The target is the protein with UniProt accession A3DCH1: NDLLYERTFDEGLCFPWHTCEDSGGKCDFAVVDVPGEPGNKAFRLTVIDKGQNKWSVQMRHRGITLEQGHTYTVRFTIWSDKSCRVYAKIGQMGEPYTEYWNNNWNPFNLTPGQKLTVEQNFTMNYPTDDTCEFTFHLGGELAAGTPYYVYLDDVSLYDP

The starting binder is a nanobody, numbered sequentially along its chain: QLQLVESGGGLVQPGGSLRLSCEASGFTFSSYSMSWYRQAPGKQRELVAFISSGGSTNYAYSVKGRFTISRDNAKNTVYLQMNSLRPEDTAIYYCARDRGTPWGTEDYWGKGTPVTVSS

This is the structural model for those sequences.
Amino acid sequence: NDLLYERTFDEGLCFPWHTCEDSGGKCDFAVVDVPGEPGNKAFRLTVIDKGQNKWSVQMRHRGITLEQGHTYTVRFTIWSDKSCRVYAKIGQMGEPYTEYWNNNWNPFNLTPGQKLTVEQNFTMNYPTDDTCEFTFHLGGELAAGTPYYVYLDDVSLYDP
Amino acid sequence: QLQLVESGGGLVQPGGSLRLSCEASGFTFSSYSMSWYRQAPGKQRELVAFISSGGSTNYAYSVKGRFTISRDNAKNTVYLQMNSLRPEDTAIYYCARDRGTPWGTEDYWGKGTPVTVSS
Repeated sequence: NDLLYERTFDEGLCFPWHTCEDSGGKCDFAVVDVPGEPGNKAFRLTVIDKGQNKWSVQMRHRGITLEQGHTYTVRFTIWSDKSCRVYAKIGQMGEPYTEYWNNNWNPFNLTPGQKLTVEQNFTMNYPTDDTCEFTFHLGGELAAGTPYYVYLDDVSLYDP
Repeated sequence: QLQLVESGGGLVQPGGSLRLSCEASGFTFSSYSMSWYRQAPGKQRELVAFISSGGSTNYAYSVKGRFTISRDNAKNTVYLQMNSLRPEDTAIYYCARDRGTPWGTEDYWGKGTPVTVSS
């Protein structure tokens, strides 16, 4: 059972994925064809201004409930046309902003021309929480020289 | 101080139309994305429509083709044009400037405007 409503973007749809701009961050989005992969599309974030903070530019999926005691598999493929970092997390979309998965607080490094596929498990040890989001922070010190693109594809949050 | 004030809700028959407005103050409106959410009784608040600072839009499947989000940066206002309304659209509709900070501190939601679609 997958908790995400949109995972492959292959029909040209991206809802409920959307962006966030904060503290001087500026970005936009589109669903685009992946070169050399007929029928495959990806969510493309354009990072226009990095802003002041890591969270100043985000792409995110809300409407997630994590159930206590469940072990989830997080999977996504992400890449960029520039060398940059991305901080990925699954956690509360409001106070106190608890992070239930965040790659042990480590951003991922993206290298131009190389797709990164991430697959990890985590267990929800907190009480069931229906206020969760899956978000990627790309602002501030995480960013490369703007403007540039970050692509997301084949994203999943699976509950077996 | 940041304020979002929704208006335009009301009672409407199925098939009818409403236009919601959200007037923003206390921040540089043109620099931020804006959203409409709704919450029906006994349900969680859900994203309905999104508009980026650059004007790109995204819609929930249940409203796509019927609802249109737009913004007027000169008036610091975001709109939701709701056409072909159905009873399942009954909810309180909230305008939001979604939070980006891990220090959640301020509520960026309006008080909401109720919409009832009923004969």

Every structure and binding effect described here is computed, not measured.

What does Ser33Ala + Arg97Lys + Thr105Ser do to the starting nanobody?

Predicted affinity stays about level, so the starting design remains the template, the best design so far. In CDR1, Ser33 only grazes target Thr19, Cys20 and Glu21, and alanine still grazes Glu21. In CDR3, neither side chain at 97 makes a steady contact, and serine at 105 gives up just a faint touch on target Glu95.

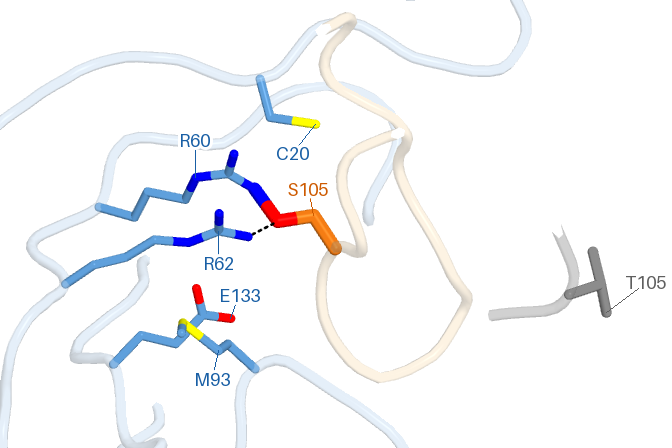
Thr105Ser is shown near target Cys20, Arg60 and Arg62, with the old binder laid onto the new pose, the old side chain gray, the new one orange and target residues blue. The close-ups each come from a single predicted structure, whose polar contacts are dashed; the text goes by what most predictions agree on, which may be fewer bonds.

How does the template respond to Asn58Thr in CDR2?

Computed binding hardly moves, and the mutation is not kept. Asn58 lies against target Cys14, Phe15 and Phe29 and hydrogen-bonds to the backbone of Trp17. Threonine keeps the packing with Cys14 and Phe29 and bonds to the Phe15 backbone instead, apparently an even trade. New CDR3 contacts with target Asp22, Trp55 and Tyr97 bring no net benefit.

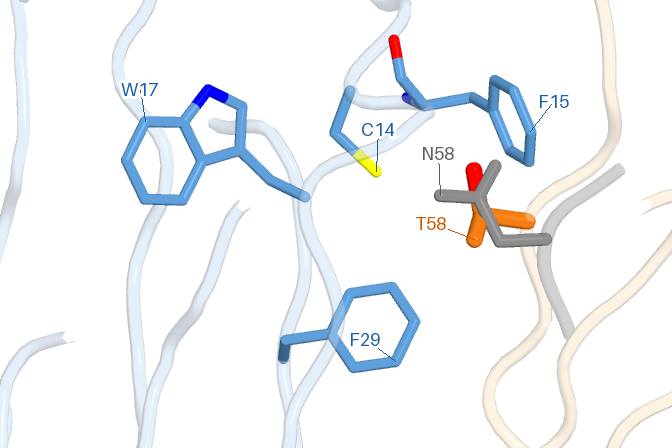
Asn58Thr is shown with target Cys14, Phe15, Trp17 and Phe29.

What follows from Tyr61Asp + Arg97Lys?

Predicted affinity falls, and the template stands. Neither framework Tyr61 nor CDR3 Arg97 holds the target steadily in the template, and the mutant cannot be placed reliably on the target. The contacts therefore offer no explanation, and this trial cannot separate the two mutations.

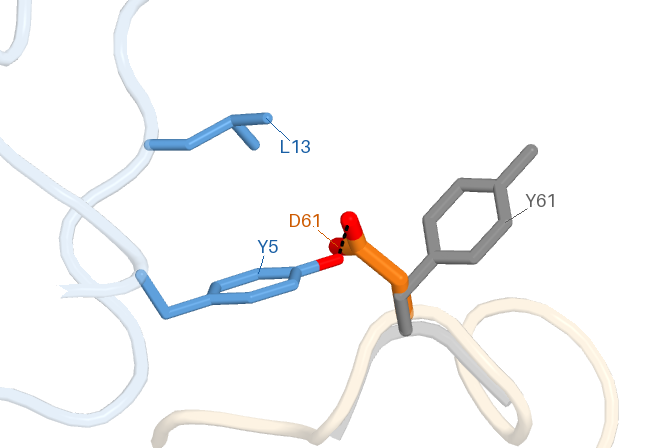
Tyr61Asp appears with target Tyr5 and Leu13.

What is the effect of Gly54Ser + Tyr61Asp?

The predicted effect is negative, and both are dropped. Gly54 of CDR2 only brushes target Asp28, and again the mutant's binding mode is uncertain. Suspicion falls on Tyr61Asp, which is shared with the previous trial, though neither trial tests it alone.

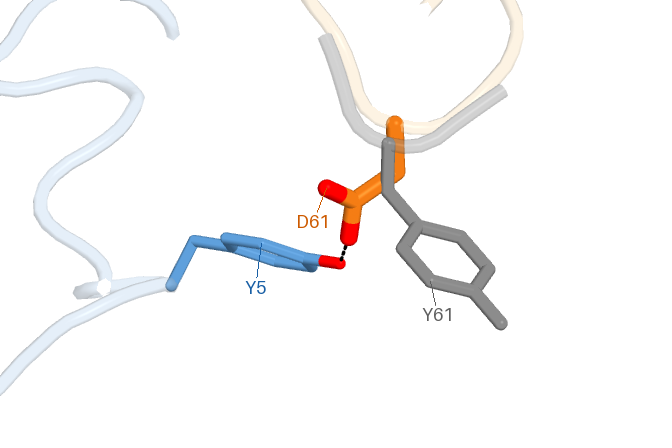
Tyr61Asp is drawn beside target Tyr5.

How does Asn58Thr + Arg97Lys + Asp98Glu fare?

The modelled interface is about as good as before, so the template stays. In CDR3, Asp98 forms a salt bridge with target Arg60, and the longer glutamate reaches Arg62 as well. However, Thr58 retains only the packing against target Phe29, binder Pro102 leaves target Trp55, and Lys97 has no steady partner. Gains and losses may cancel.

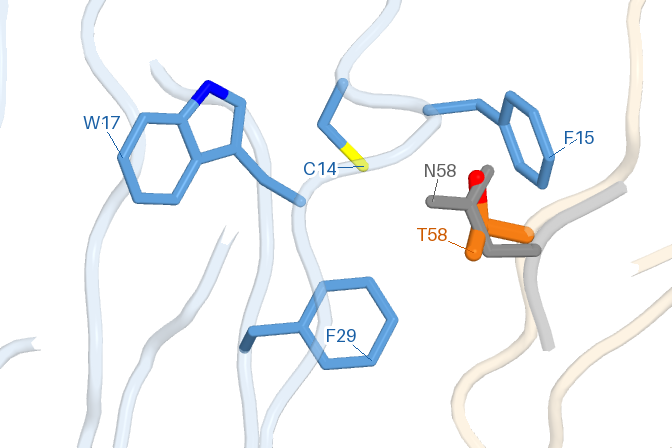
Target Cys14, Phe15, Trp17 and Phe29 are drawn around Asn58Thr.

What happens with Ser56Thr + Asn58Thr, both in CDR2?

Predicted affinity rises, and this design becomes the template. Like the serine, Thr56 hydrogen-bonds to target Asp28 and rests on Phe29. Thr58 lies against target Phe15 and Phe29 but loses the asparagine's contacts with Cys14 and Trp17. Since Asn58Thr alone is neutral, Thr56 seems to matter, by itself or with its neighbour. Added methyl groups may suit this aromatic patch, although no new contact accounts for the gain.

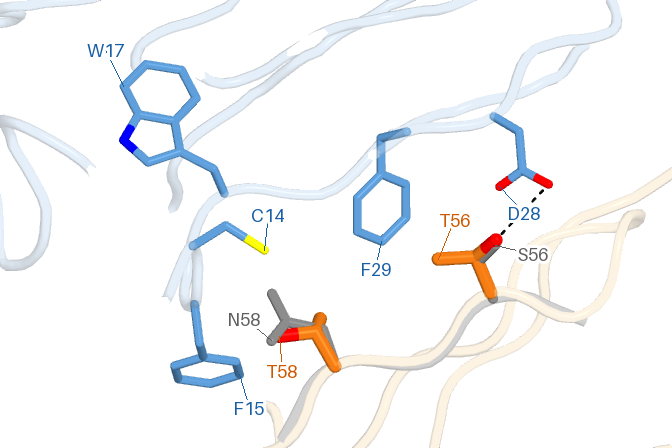
Ser56Thr + Asn58Thr is shown with target Phe15, Asp28 and Phe29.

Where does Ser31Asp + Gly54Ser + Gly100Asn take the new template?

Computed binding is essentially unchanged, and none of these is retained. Binder positions 31 and 54 only skim the target before and after. In CDR3, Gly100 bonds through its backbone to target Asp22, whereas Asn100 bonds to Gln58 and Glu133 and leans on Tyr97. Framework Tyr37 meanwhile loses its bond to target Arg62, so the contacts seem rearranged with little gained.

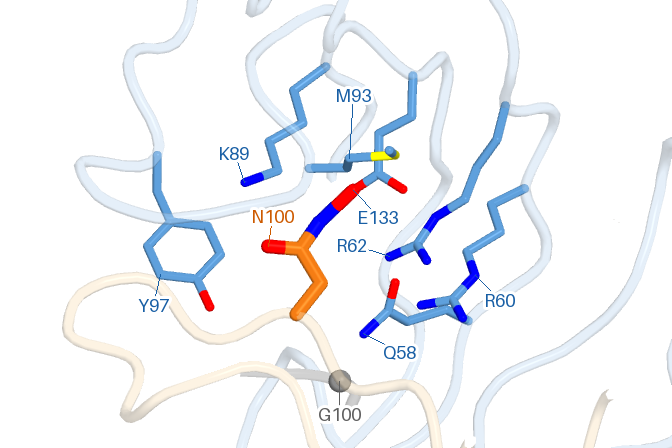
Gly100Asn is shown among target residues including Gln58, Tyr97 and Glu133.

What does Thr105Ile do in CDR3?

The predicted effect is neutral, leaving the template in place. Residue 105 here bonds to target Tyr97 through its backbone, which isoleucine can do equally well. Elsewhere, binder Glu106 approaches the like-charged target Glu95 and binder Tyr37 loses its bond to target Arg62, at no evident cost.

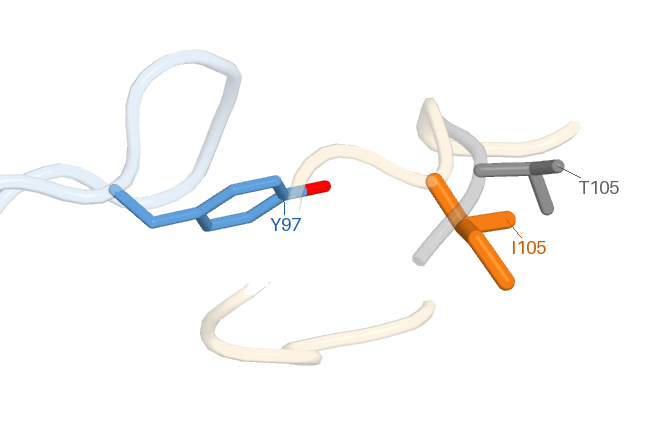
Thr105Ile appears next to target Tyr97.

How does Pro102Leu, in the same loop, compare?

Predicted affinity holds steady, and proline stays. Pro102 sits against target Trp55 and Tyr97, while leucine meets only Trp55 and binder Thr105 gains a backbone bond to target Glu95. Either nonpolar side chain seems acceptable beside these rings.

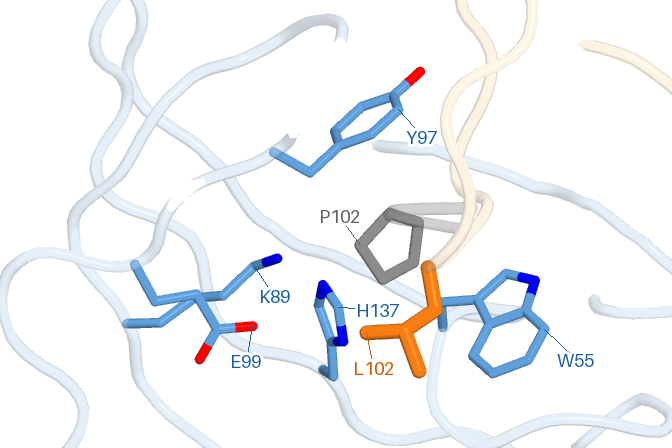
Pro102Leu is shown with target residues including Trp55 and Tyr97.

What comes of Gly100Ser by itself?

The modelled interface neither improves nor deteriorates appreciably, so the template is unchanged. Glycine's backbone bond to target Asp22 gives way to a side-chain bond and packing there, and the serine backbone bonds to target Trp55. A hydroxyl suits a carboxylate, but binder Arg99 also comes close to target Arg62, and their repulsion may offset the benefit.

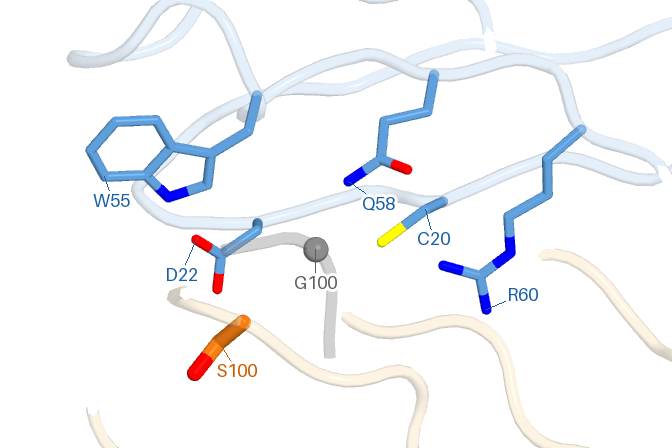
Gly100Ser is drawn with target Cys20, Asp22, Trp55, Gln58 and Arg60.

What is the result of Thr56Ser + Gly100Ser + Asp107Glu?

Computed binding goes up sharply, making this the template. Restored Ser56 keeps the contacts with target Asp28 and Phe29 and adds a bond to the Phe29 backbone. Where glycine offers a backbone bond to target Asp22, Ser100 hydrogen-bonds to Asp22, Ser23 and Trp55. In CDR3, Glu107 preserves the aspartate's salt bridge to target Arg62 and also lays its longer chain against that arginine.

Binder Asp98 and Thr105 settle onto target Cys20, while Thr58 leaves target Phe15. A better seated CDR3 is a plausible cause, but no single mutation can take the credit, and Gly100Ser alone is neutral.

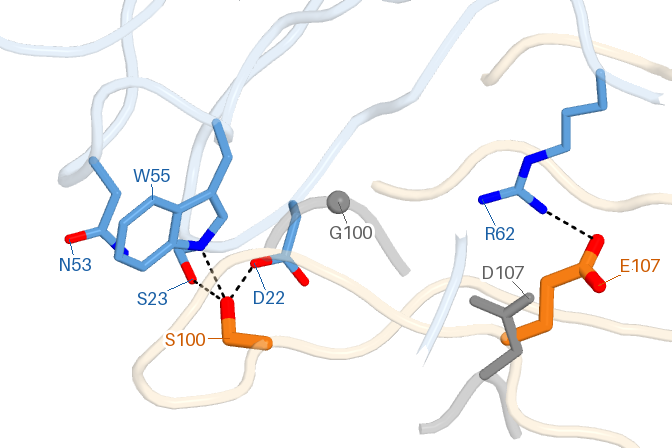
Gly100Ser + Asp107Glu is shown with target Asp22, Ser23, Trp55 and Arg62, the old binder laid onto the new pose.

What does Tyr61Asp do alone on this template?

It is predicted to diminish binding and is discarded. Framework Tyr61 now rests on target Leu13 and hydrogen-bonds to Glu6 and the Phe15 backbone. Aspartate replaces all this with a bond to target Tyr5, and the binder also loses contacts with target His18, Ser23 and Asp130. A short, charged side chain probably cannot replace the ring's reach and nonpolar surface.

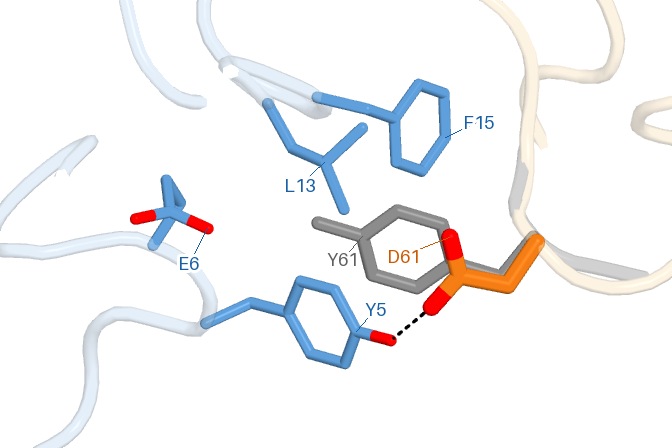
Tyr61Asp is shown with target Tyr5, Glu6, Leu13 and Phe15.

How does Gly54Tyr + Tyr61Asp turn out?

Predicted affinity roughly matches that of the template, which is retained. Asp61 again trades the tyrosine's contacts for target Tyr5. But where Gly54 scarcely reaches target Asp28, Tyr54 spreads over Cys27, Asp28 and Ile48. Comparison with the previous trial suggests that this added packing compensates for Tyr61Asp.

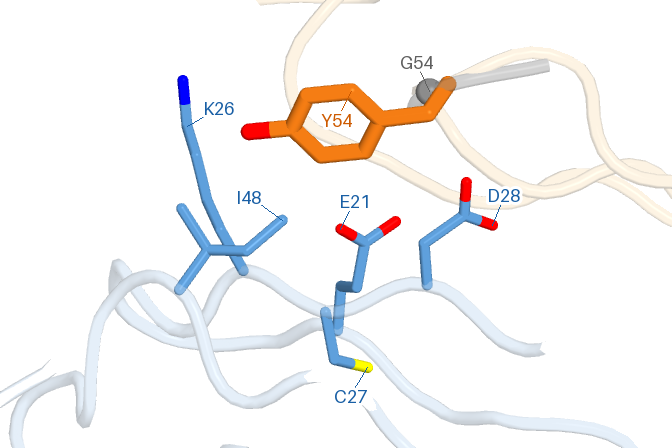
Gly54Tyr appears with target Glu21, Lys26, Cys27, Asp28 and Ile48.

And what of Ser31Asp + Gly54Tyr + Tyr61Asp?

The modelled interface deteriorates greatly, and the set is rejected. Ser31 lightly touches target Glu21 and Gly25, whereas Asp31 forms a salt bridge with Lys26. Binder Tyr54 and Asp61 behave much as in the previous trial, but Ser100 loses its bonds to target Asp22 and Ser23, and binder Asp98 lifts off target Cys20.

Only Ser31Asp distinguishes the two trials, so its new charge may displace CDR3 at a cost the salt bridge cannot repay. The harm seems to depend on context, since an earlier combination containing it is neutral.

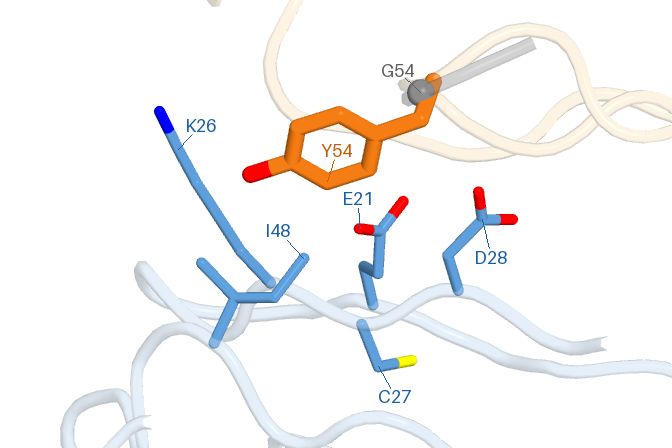
Target Glu21, Lys26, Cys27, Asp28 and Ile48 are drawn around Gly54Tyr.

What does Arg97Lys do on its own?

It is predicted to boost binding greatly and is carried forward. In this template Arg97 forms a salt bridge with target Asp22, while lysine has no steady target contact. Binder Gly104 gains a backbone bond to target Trp55, and binder Ser33 loses one to target Glu21. These contacts do not explain so large a gain. Lysine may let this version of CDR3 settle better, a benefit not seen in combinations made on the starting design.

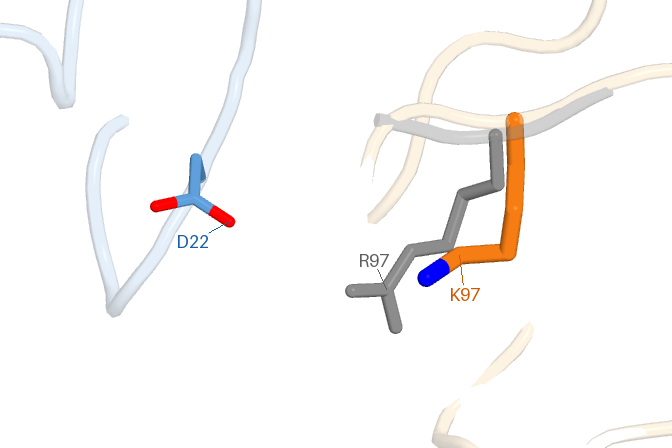
Arg97Lys is shown with target Asp22.

The best design overall carries Asn58Thr + Arg97Lys + Gly100Ser + Asp107Glu, with a confidently modelled interface and predicted affinity far above the start: QLQLVESGGGLVQPGGSLRLSCEASGFTFSSYSMSWYRQAPGKQRELVAFISSGGSTTYAYSVKGRFTISRDNAKNTVYLQMNSLRPEDTAIYYCAKDRSTPWGTEEYWGKGTPVTVSS

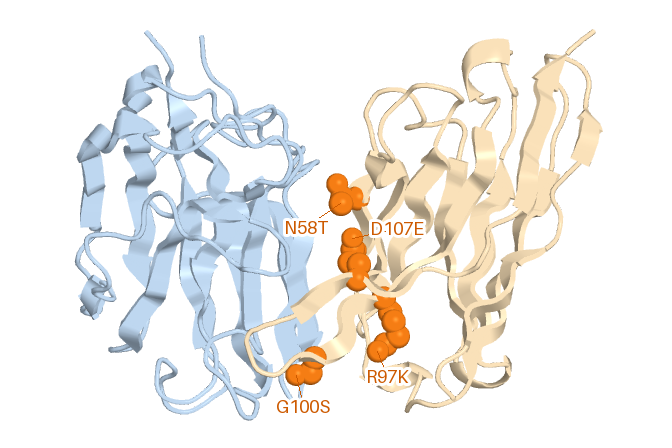
The whole final complex is shown with the target pale blue, the binder pale orange and the side chains that differ from the start as orange spheres.

Against this target, the predictions favor a binder that covers the patch around target Phe15, His18 and Phe29 with nonpolar surface, supplied by Leu47, Phe50, Thr58 and Ala60. Beside it, they favor small hydroxyl side chains at binder positions 33, 52, 53 and 56, which bond to target Glu21 or Asp28. Framework Gln44 adds a bond to target Asp130.

In CDR3, the favored combination has acidic residues at 98 and 107 facing target Arg60 and Arg62, serine at 100 for target Asp22 and Ser23, and lysine at 97 despite its lack of a steady contact. Binder residues 101 and 103 to 105 complete the hold around target Trp55 and Tyr97, partly through their backbone.

The predictions argue against aspartate at binder position 61, especially together with aspartate at 31, and against changes that pull Ser100 from its partners. They also caution against judging a mutation by a salt bridge alone, since computed binding can go down when one forms and up when one disappears.